User: How does a small protein grip a surface where greasy phenylalanines lie among charged side chains, beside a strand with backbone groups to satisfy? My target is an ABM domain-containing protein from Bacteroidota.

Target: MVIEYIRYQVELSGREAFLAAYTQAAAQLDASPYCLTYQLSECLEEAGQFILRIEWTSAGEHLDGFRKSDLFPAFFAHVKGFFTSIQEMRHYQFIPLHGKKEPAA

Starting 85-residue minibinder: GKVDVSNPKILKDFLERELKEVSRIIGNSAAYELFKKSSSPEGFVALLRKEAAKFLAGEFPTDPAFYIGLAAAIVLKRMEEAQAQ

Advisor: It has to cover the nonpolar patches without stranding polar groups away from water. All structures and binding outcomes here are computed estimates, not measurements. Each mutation is made in the working design, the best binder so far, and stays only if the design improves.

User: Binder L56, in helix 3, makes a backbone hydrogen bond with target K80, and F66, in helix 4, rests against target R67. What is your verdict on L56->D with F66->P?

Advisor: Neutral; predicted binding is flat. D56 keeps the hydrogen bond and adds a salt bridge to target K80, while P66 only grazes target R67. A gain may offset a loss, but the pair cannot be separated.

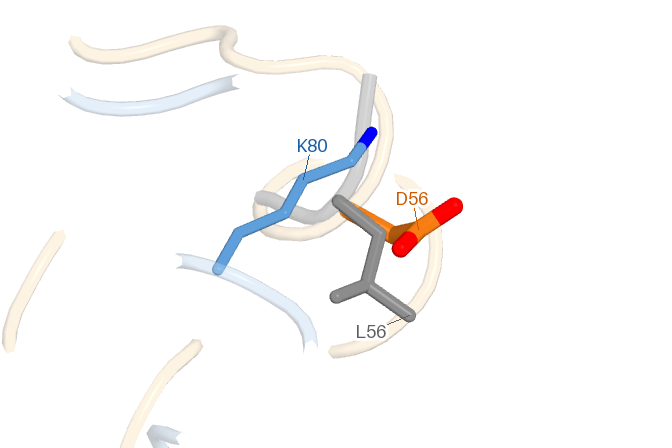
L56->D beside target K80, with the old side chain gray, the new one orange and target residues blue. Here and below, any dashes link polar atoms that lie close in one sampled model; the text counts only contacts that most of the models share.

User: I25, in binder helix 1, lies against target I86 and Q87 and hydrogen-bonds through backbone with M89 and R90. Binder Y67, in helix 4, brushes target R67, M89 and H91. Do I25->Q and Y67->Q hurt binding?

Advisor: No, they are predicted to be essentially neutral. Q25 loses target I86 and R90, but binder L70 gains target M89. The backbone-to-backbone bond with M89 survives, which may explain the tolerance, since it needs no particular side chain.

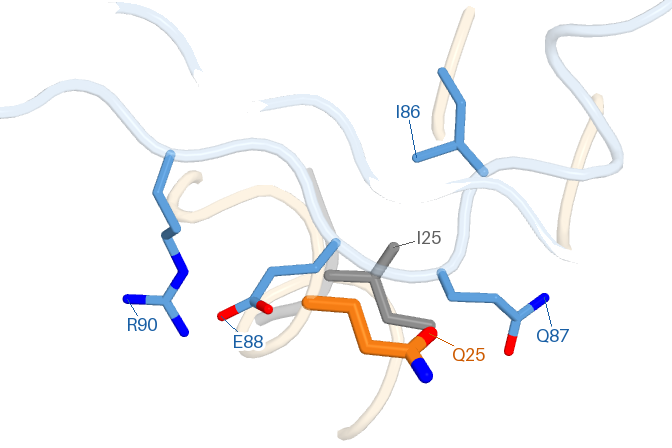
I25->Q with target I86, Q87, E88 and R90.

User: Binder F60 sits in a loop, against target F72 and F76. Would F60->L make the binder better?

Advisor: Probably not; the prediction looks unchanged. Leucine covers both rings, apparently well enough. Binder F66 gains target F72, while I25 loses its bond to target R90.

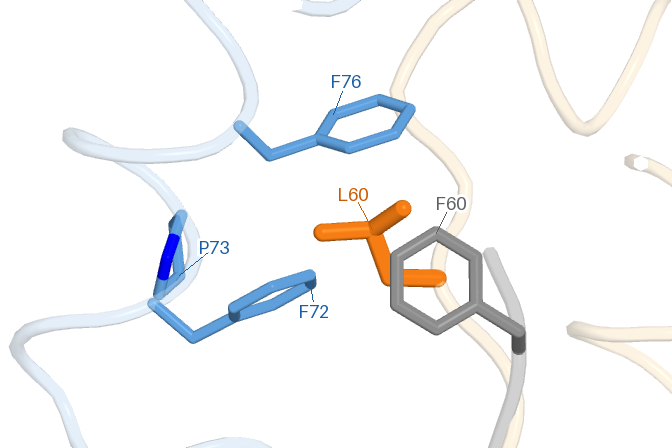
F60->L with target F72, P73 and F76.

User: In binder helix 4, F66 meets target R67 and I74 meets target T84. How do F66->D and I74->Q alter recognition?

Advisor: Predicted recognition worsens sharply, and no reliable bound arrangement emerges. Making two hydrophobic positions polar may remove too much burial, though neither mutation can be blamed alone.

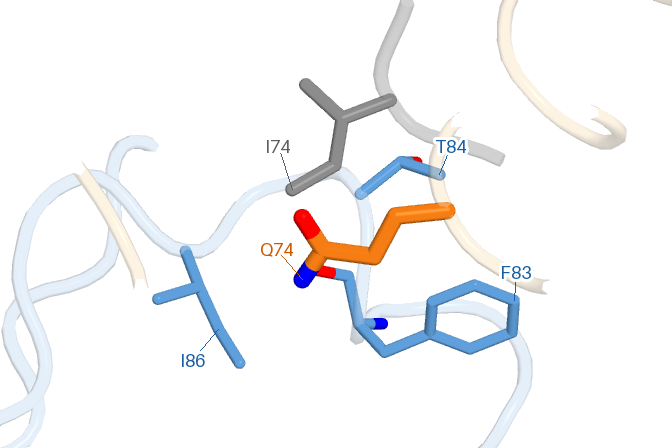
I74->Q with target F83, T84 and I86.

User: Binder I26, in helix 1, just skims target M89 and R90. What is your verdict on I26->Y?

Advisor: Unfavourable; predicted binding goes down. The tyrosine hydrogen-bonds to the backbone of target F83 and presses on I86 and M89, but binder L56 loses its bond to target K80. The bulky ring may shift how the binder sits.

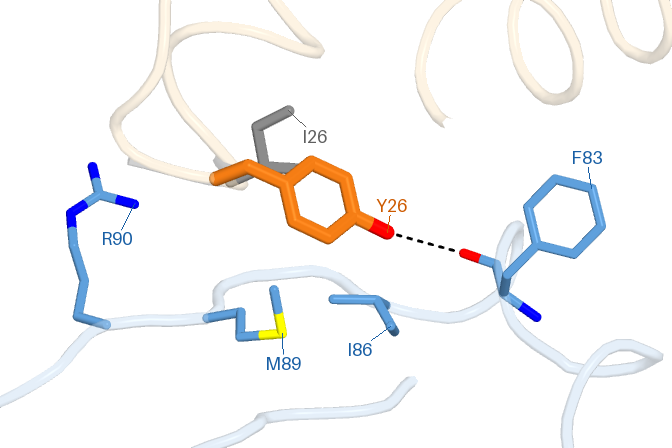
I26->Y with target F83, I86, M89 and R90.

User: F55, in binder helix 3, nestles against target F76 and F83. Before I order F55->W with F66->V, at the target R67 contact, do they hurt?

Advisor: Yes, binding is expected to suffer. W55 keeps both partners, but V66 hardly reaches target R67, and the bond to target K80 disappears. Either the larger ring or the shorter valine could be responsible.

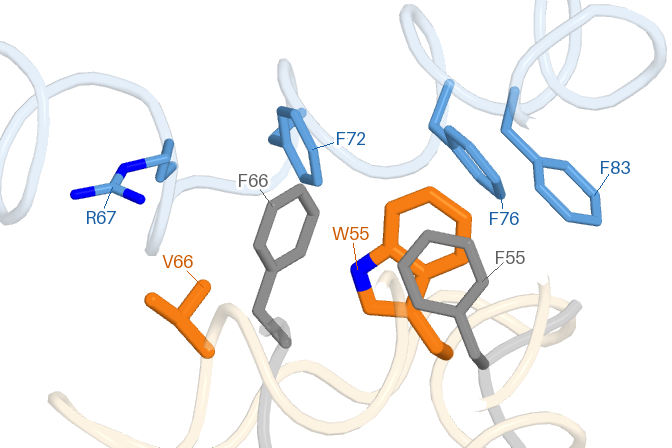
F55->W and F66->V with target R67, F72, F76 and F83.

User: Would F66->K alone, replacing the ring against target R67, make the binder better?

Advisor: Probably not; it looks worse in the prediction. Lysine finds no stable partner, binder F60 loses target F76, and the bond to target K80 goes. A positive charge plausibly fits poorly beside arginine.

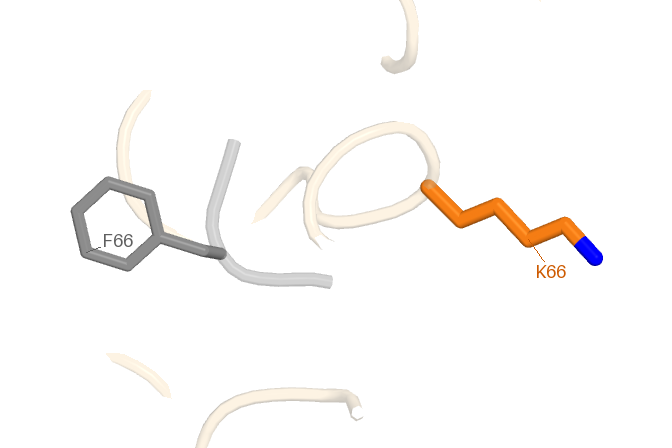
F66->K, with the old binder laid onto the new pose and no target residue close enough to draw.

User: Binder D63, in helix 4, leans on target L63. How does D63->N alter recognition?

Advisor: Predicted recognition improves, so this becomes the working design. N63 hydrogen-bonds to target D64, and binder L70 gains target M89, although I25 loses its bond to target R90. The amide probably helps by removing a negative charge near an aspartate and offering it a hydrogen-bond donor instead.

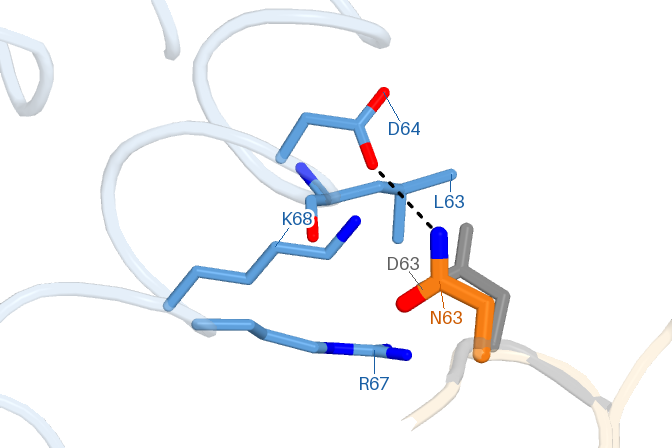
D63->N with target L63, D64, R67 and K68.

User: Binder Y67 now hydrogen-bonds to target R67 and rests on M89. What is your verdict on Y67->W?

Advisor: Unfavourable; computed binding drops. Tryptophan keeps target M89 but lacks the hydroxyl and loses the bond to R67. Binder N63 also loses target D64, so the wider ring may disturb its neighbour.

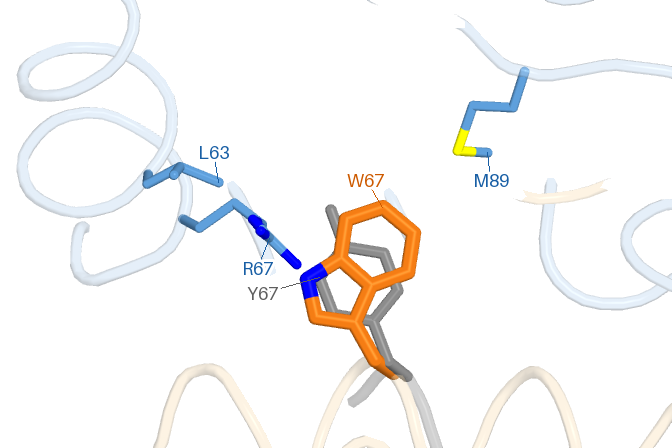
Y67->W with target L63, R67 and M89.

User: Binder F55 touches target F76 and F83, and L56 bonds to target K80. Do F55->Y and L56->F hurt binding?

Advisor: Yes, predicted binding suffers badly, and the binder has no dependable placement. Two enlarged neighbours may crowd helix 3, but there are no trustworthy contacts to confirm that.

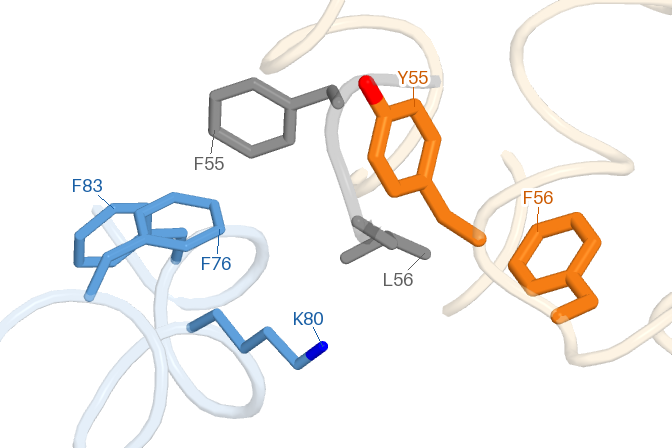
F55->Y and L56->F, laid onto the earlier design's pose, with target F76, K80 and F83.

User: Would F66->L, again at the target R67 contact, make the binder better?

Advisor: Probably not; the modelled design looks worse. Leucine reaches target R67 and F72, yet the N63 bond to target D64 and the L70 contact with target M89 vanish. Hydrophobicity alone seems insufficient to hold helix 4 in place.

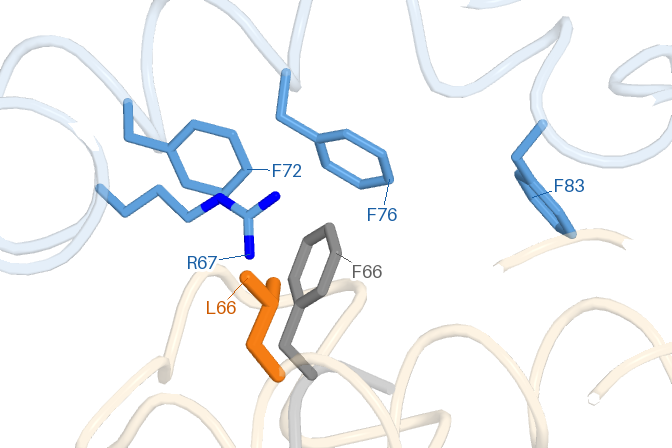
F66->L with target R67, F72, F76 and F83.

User: How does L56->I, at the backbone bond to target K80, alter recognition?

Advisor: Predicted recognition is unchanged, so leucine stays. The bond persists, as suits a backbone interaction, and binder N63 picks up target L63.

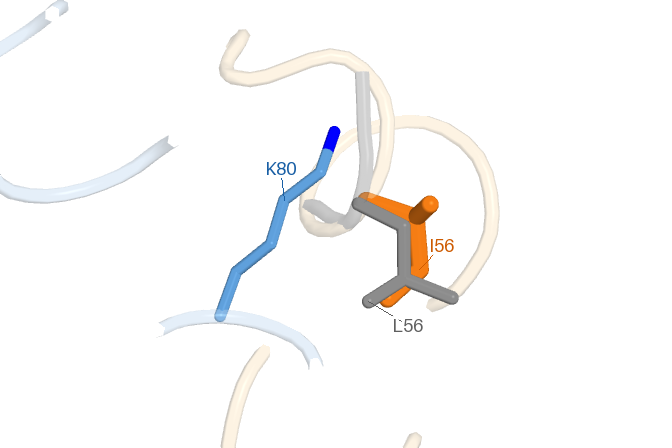
L56->I with target K80.

User: What is your verdict on F60->M, against target F72 and F76?

Advisor: Unfavourable; predicted binding falls. Methionine touches both rings, but binder N63 loses target D64. Since leucine is tolerated in the starting design, methionine's flexibility is a likelier culprit than the missing ring.

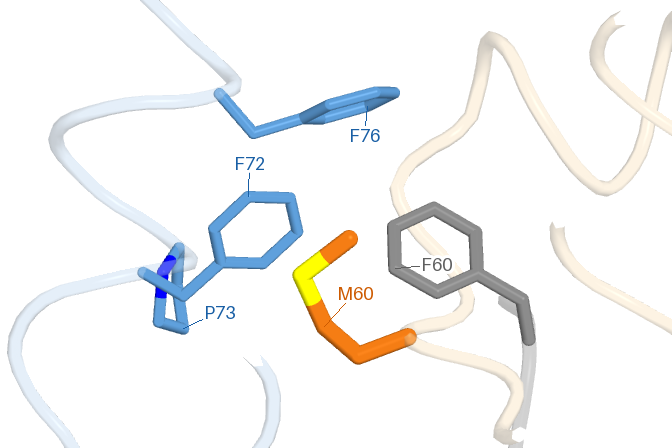
F60->M with target F72, P73 and F76.

User: Before I order F66->H, swapping the ring beside target R67, does it hurt?

Advisor: Yes, the predicted loss is large. Histidine touches and hydrogen-bonds to target R67, but binder F55 loses target F83, F60 loses target F76, and the bond to target K80 breaks. The new polar contact seems to come at the expense of the hydrophobic cluster.

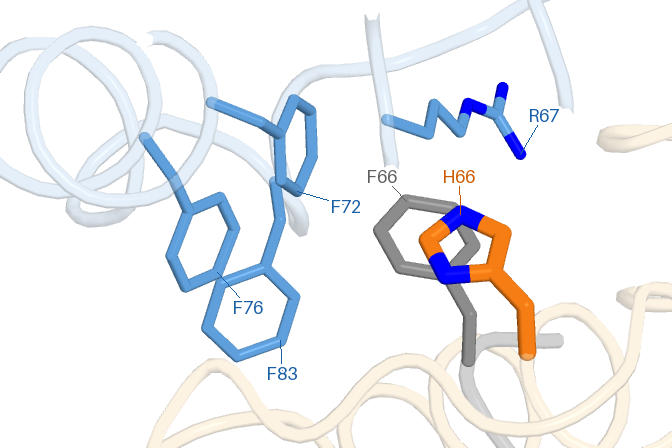
F66->H with target R67, F72, F76 and F83.

User: P64 and E81, in binder helix 4, have no lasting target contact. Would P64->E with E81->D make the binder better?

Advisor: Probably, yes; predicted binding rises, and both join N63 in the working design. Neither new residue holds a target contact, so contacts do not explain the gain. An effect on the helix or on overall charge is possible, and neither mutation earns separate credit.

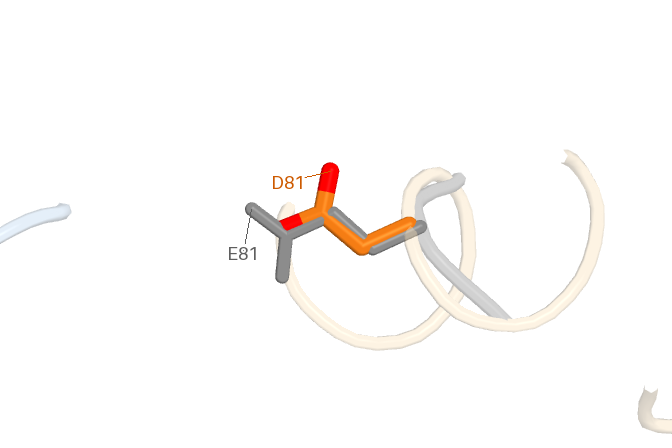
E81->D, with no target residue close enough to draw.

User: Binder N63 touches target L63 and bonds to D64. How does N63->R alter recognition?

Advisor: Recognition worsens in the prediction. Arginine forms a salt bridge with target D64, but binder F66 loses target F72 and L70 loses target M89. Its length, or its charge near target R67 and K68, may unsettle the packing.

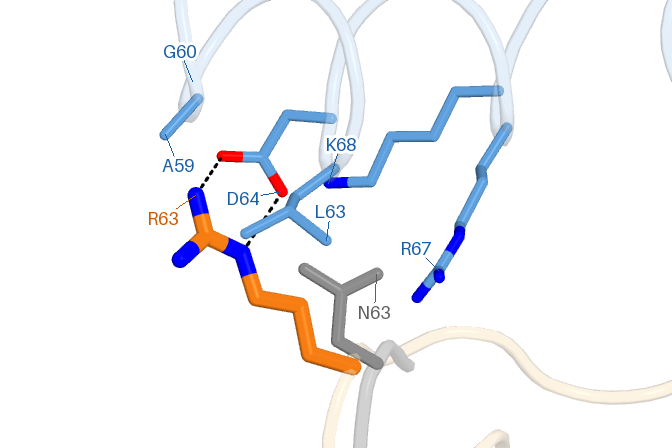
N63->R with target A59, G60, L63, D64, R67 and K68.

User: Binder F55 covers target F76 and F83, and F60 covers target F72 and F76. What is your verdict on F55->Y with F60->H?

Advisor: Unfavourable; expected binding goes down. Y55 keeps its partners, while H60 makes a backbone hydrogen bond with target R67 and retains F72 but loses F76. Added polarity probably suits this greasy patch poorly, though the blame cannot be divided.

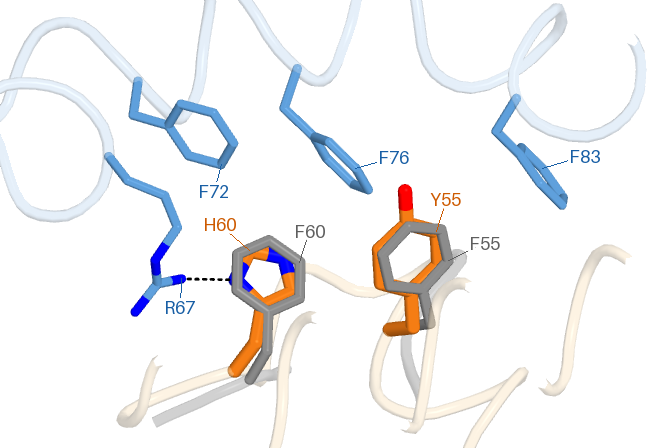
F60->H and F55->Y with target R67, F72, F76 and F83.

User: Binder V3, in a loop, has no persistent target contact, and I74 now only grazes target F83 and T84. Do V3->I and I74->M hurt binding?

Advisor: No, they are predicted to be essentially neutral and are not kept. M74 reaches target I86 while I3 stays uninvolved, apparently an even trade.

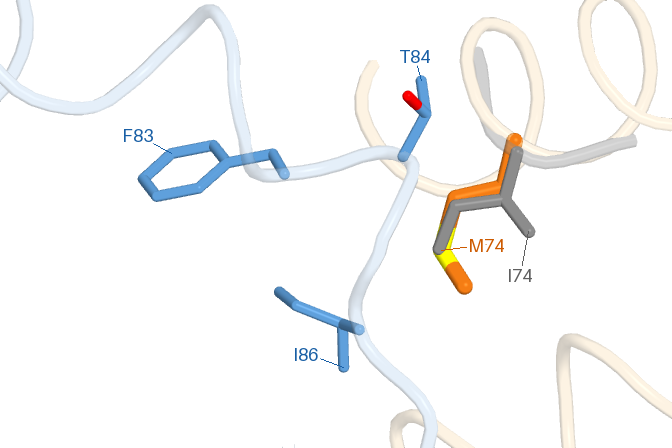
I74->M with target F83, T84 and I86.

User: Which design is best overall, and what does this target want?

Advisor: The best carries D63->N, P64->E and E81->D. It is predicted to bind far better than the start, with a confidently modelled interface.

Final sequence: GKVDVSNPKILKDFLERELKEVSRIIGNSAAYELFKKSSSPEGFVALLRKEAAKFLAGEFPTNEAFYIGLAAAIVLKRMEDAQAQ

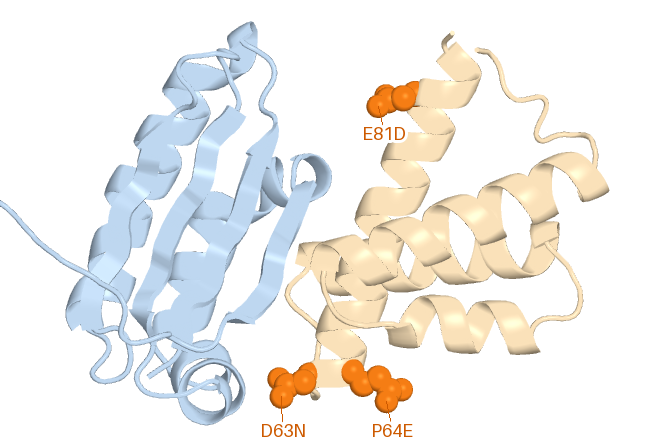
The final complex, with the target pale blue, the binder pale orange and side chains that differ from the start as orange spheres.

The predictions favor nonpolar cover for target F72, F76 and F83, supplied by binder F55, F60, F66 and L70. Leucine can serve at binder position 60. At 66, phenylalanine beats every single replacement tried, although proline is tolerated alongside L56->D.

At binder position 63, they favor a small neutral donor for target D64 over aspartate or arginine. Binder Y67 and L70 cover target M89, and K77 rests on target T84. Backbone bonds from binder R24, I25 and L56 to target R90, M89 and K80 complete the interface, with some side-chain freedom at 25 and 56. E64 and D81 are favored as a pair.

They argue against bulkier rings at binder positions 26 and 67, the tested combinations that enlarge F55, and charged or polar side chains in the aromatic cluster. A new hydrogen bond or salt bridge is not predicted to pay when it costs the surrounding packing.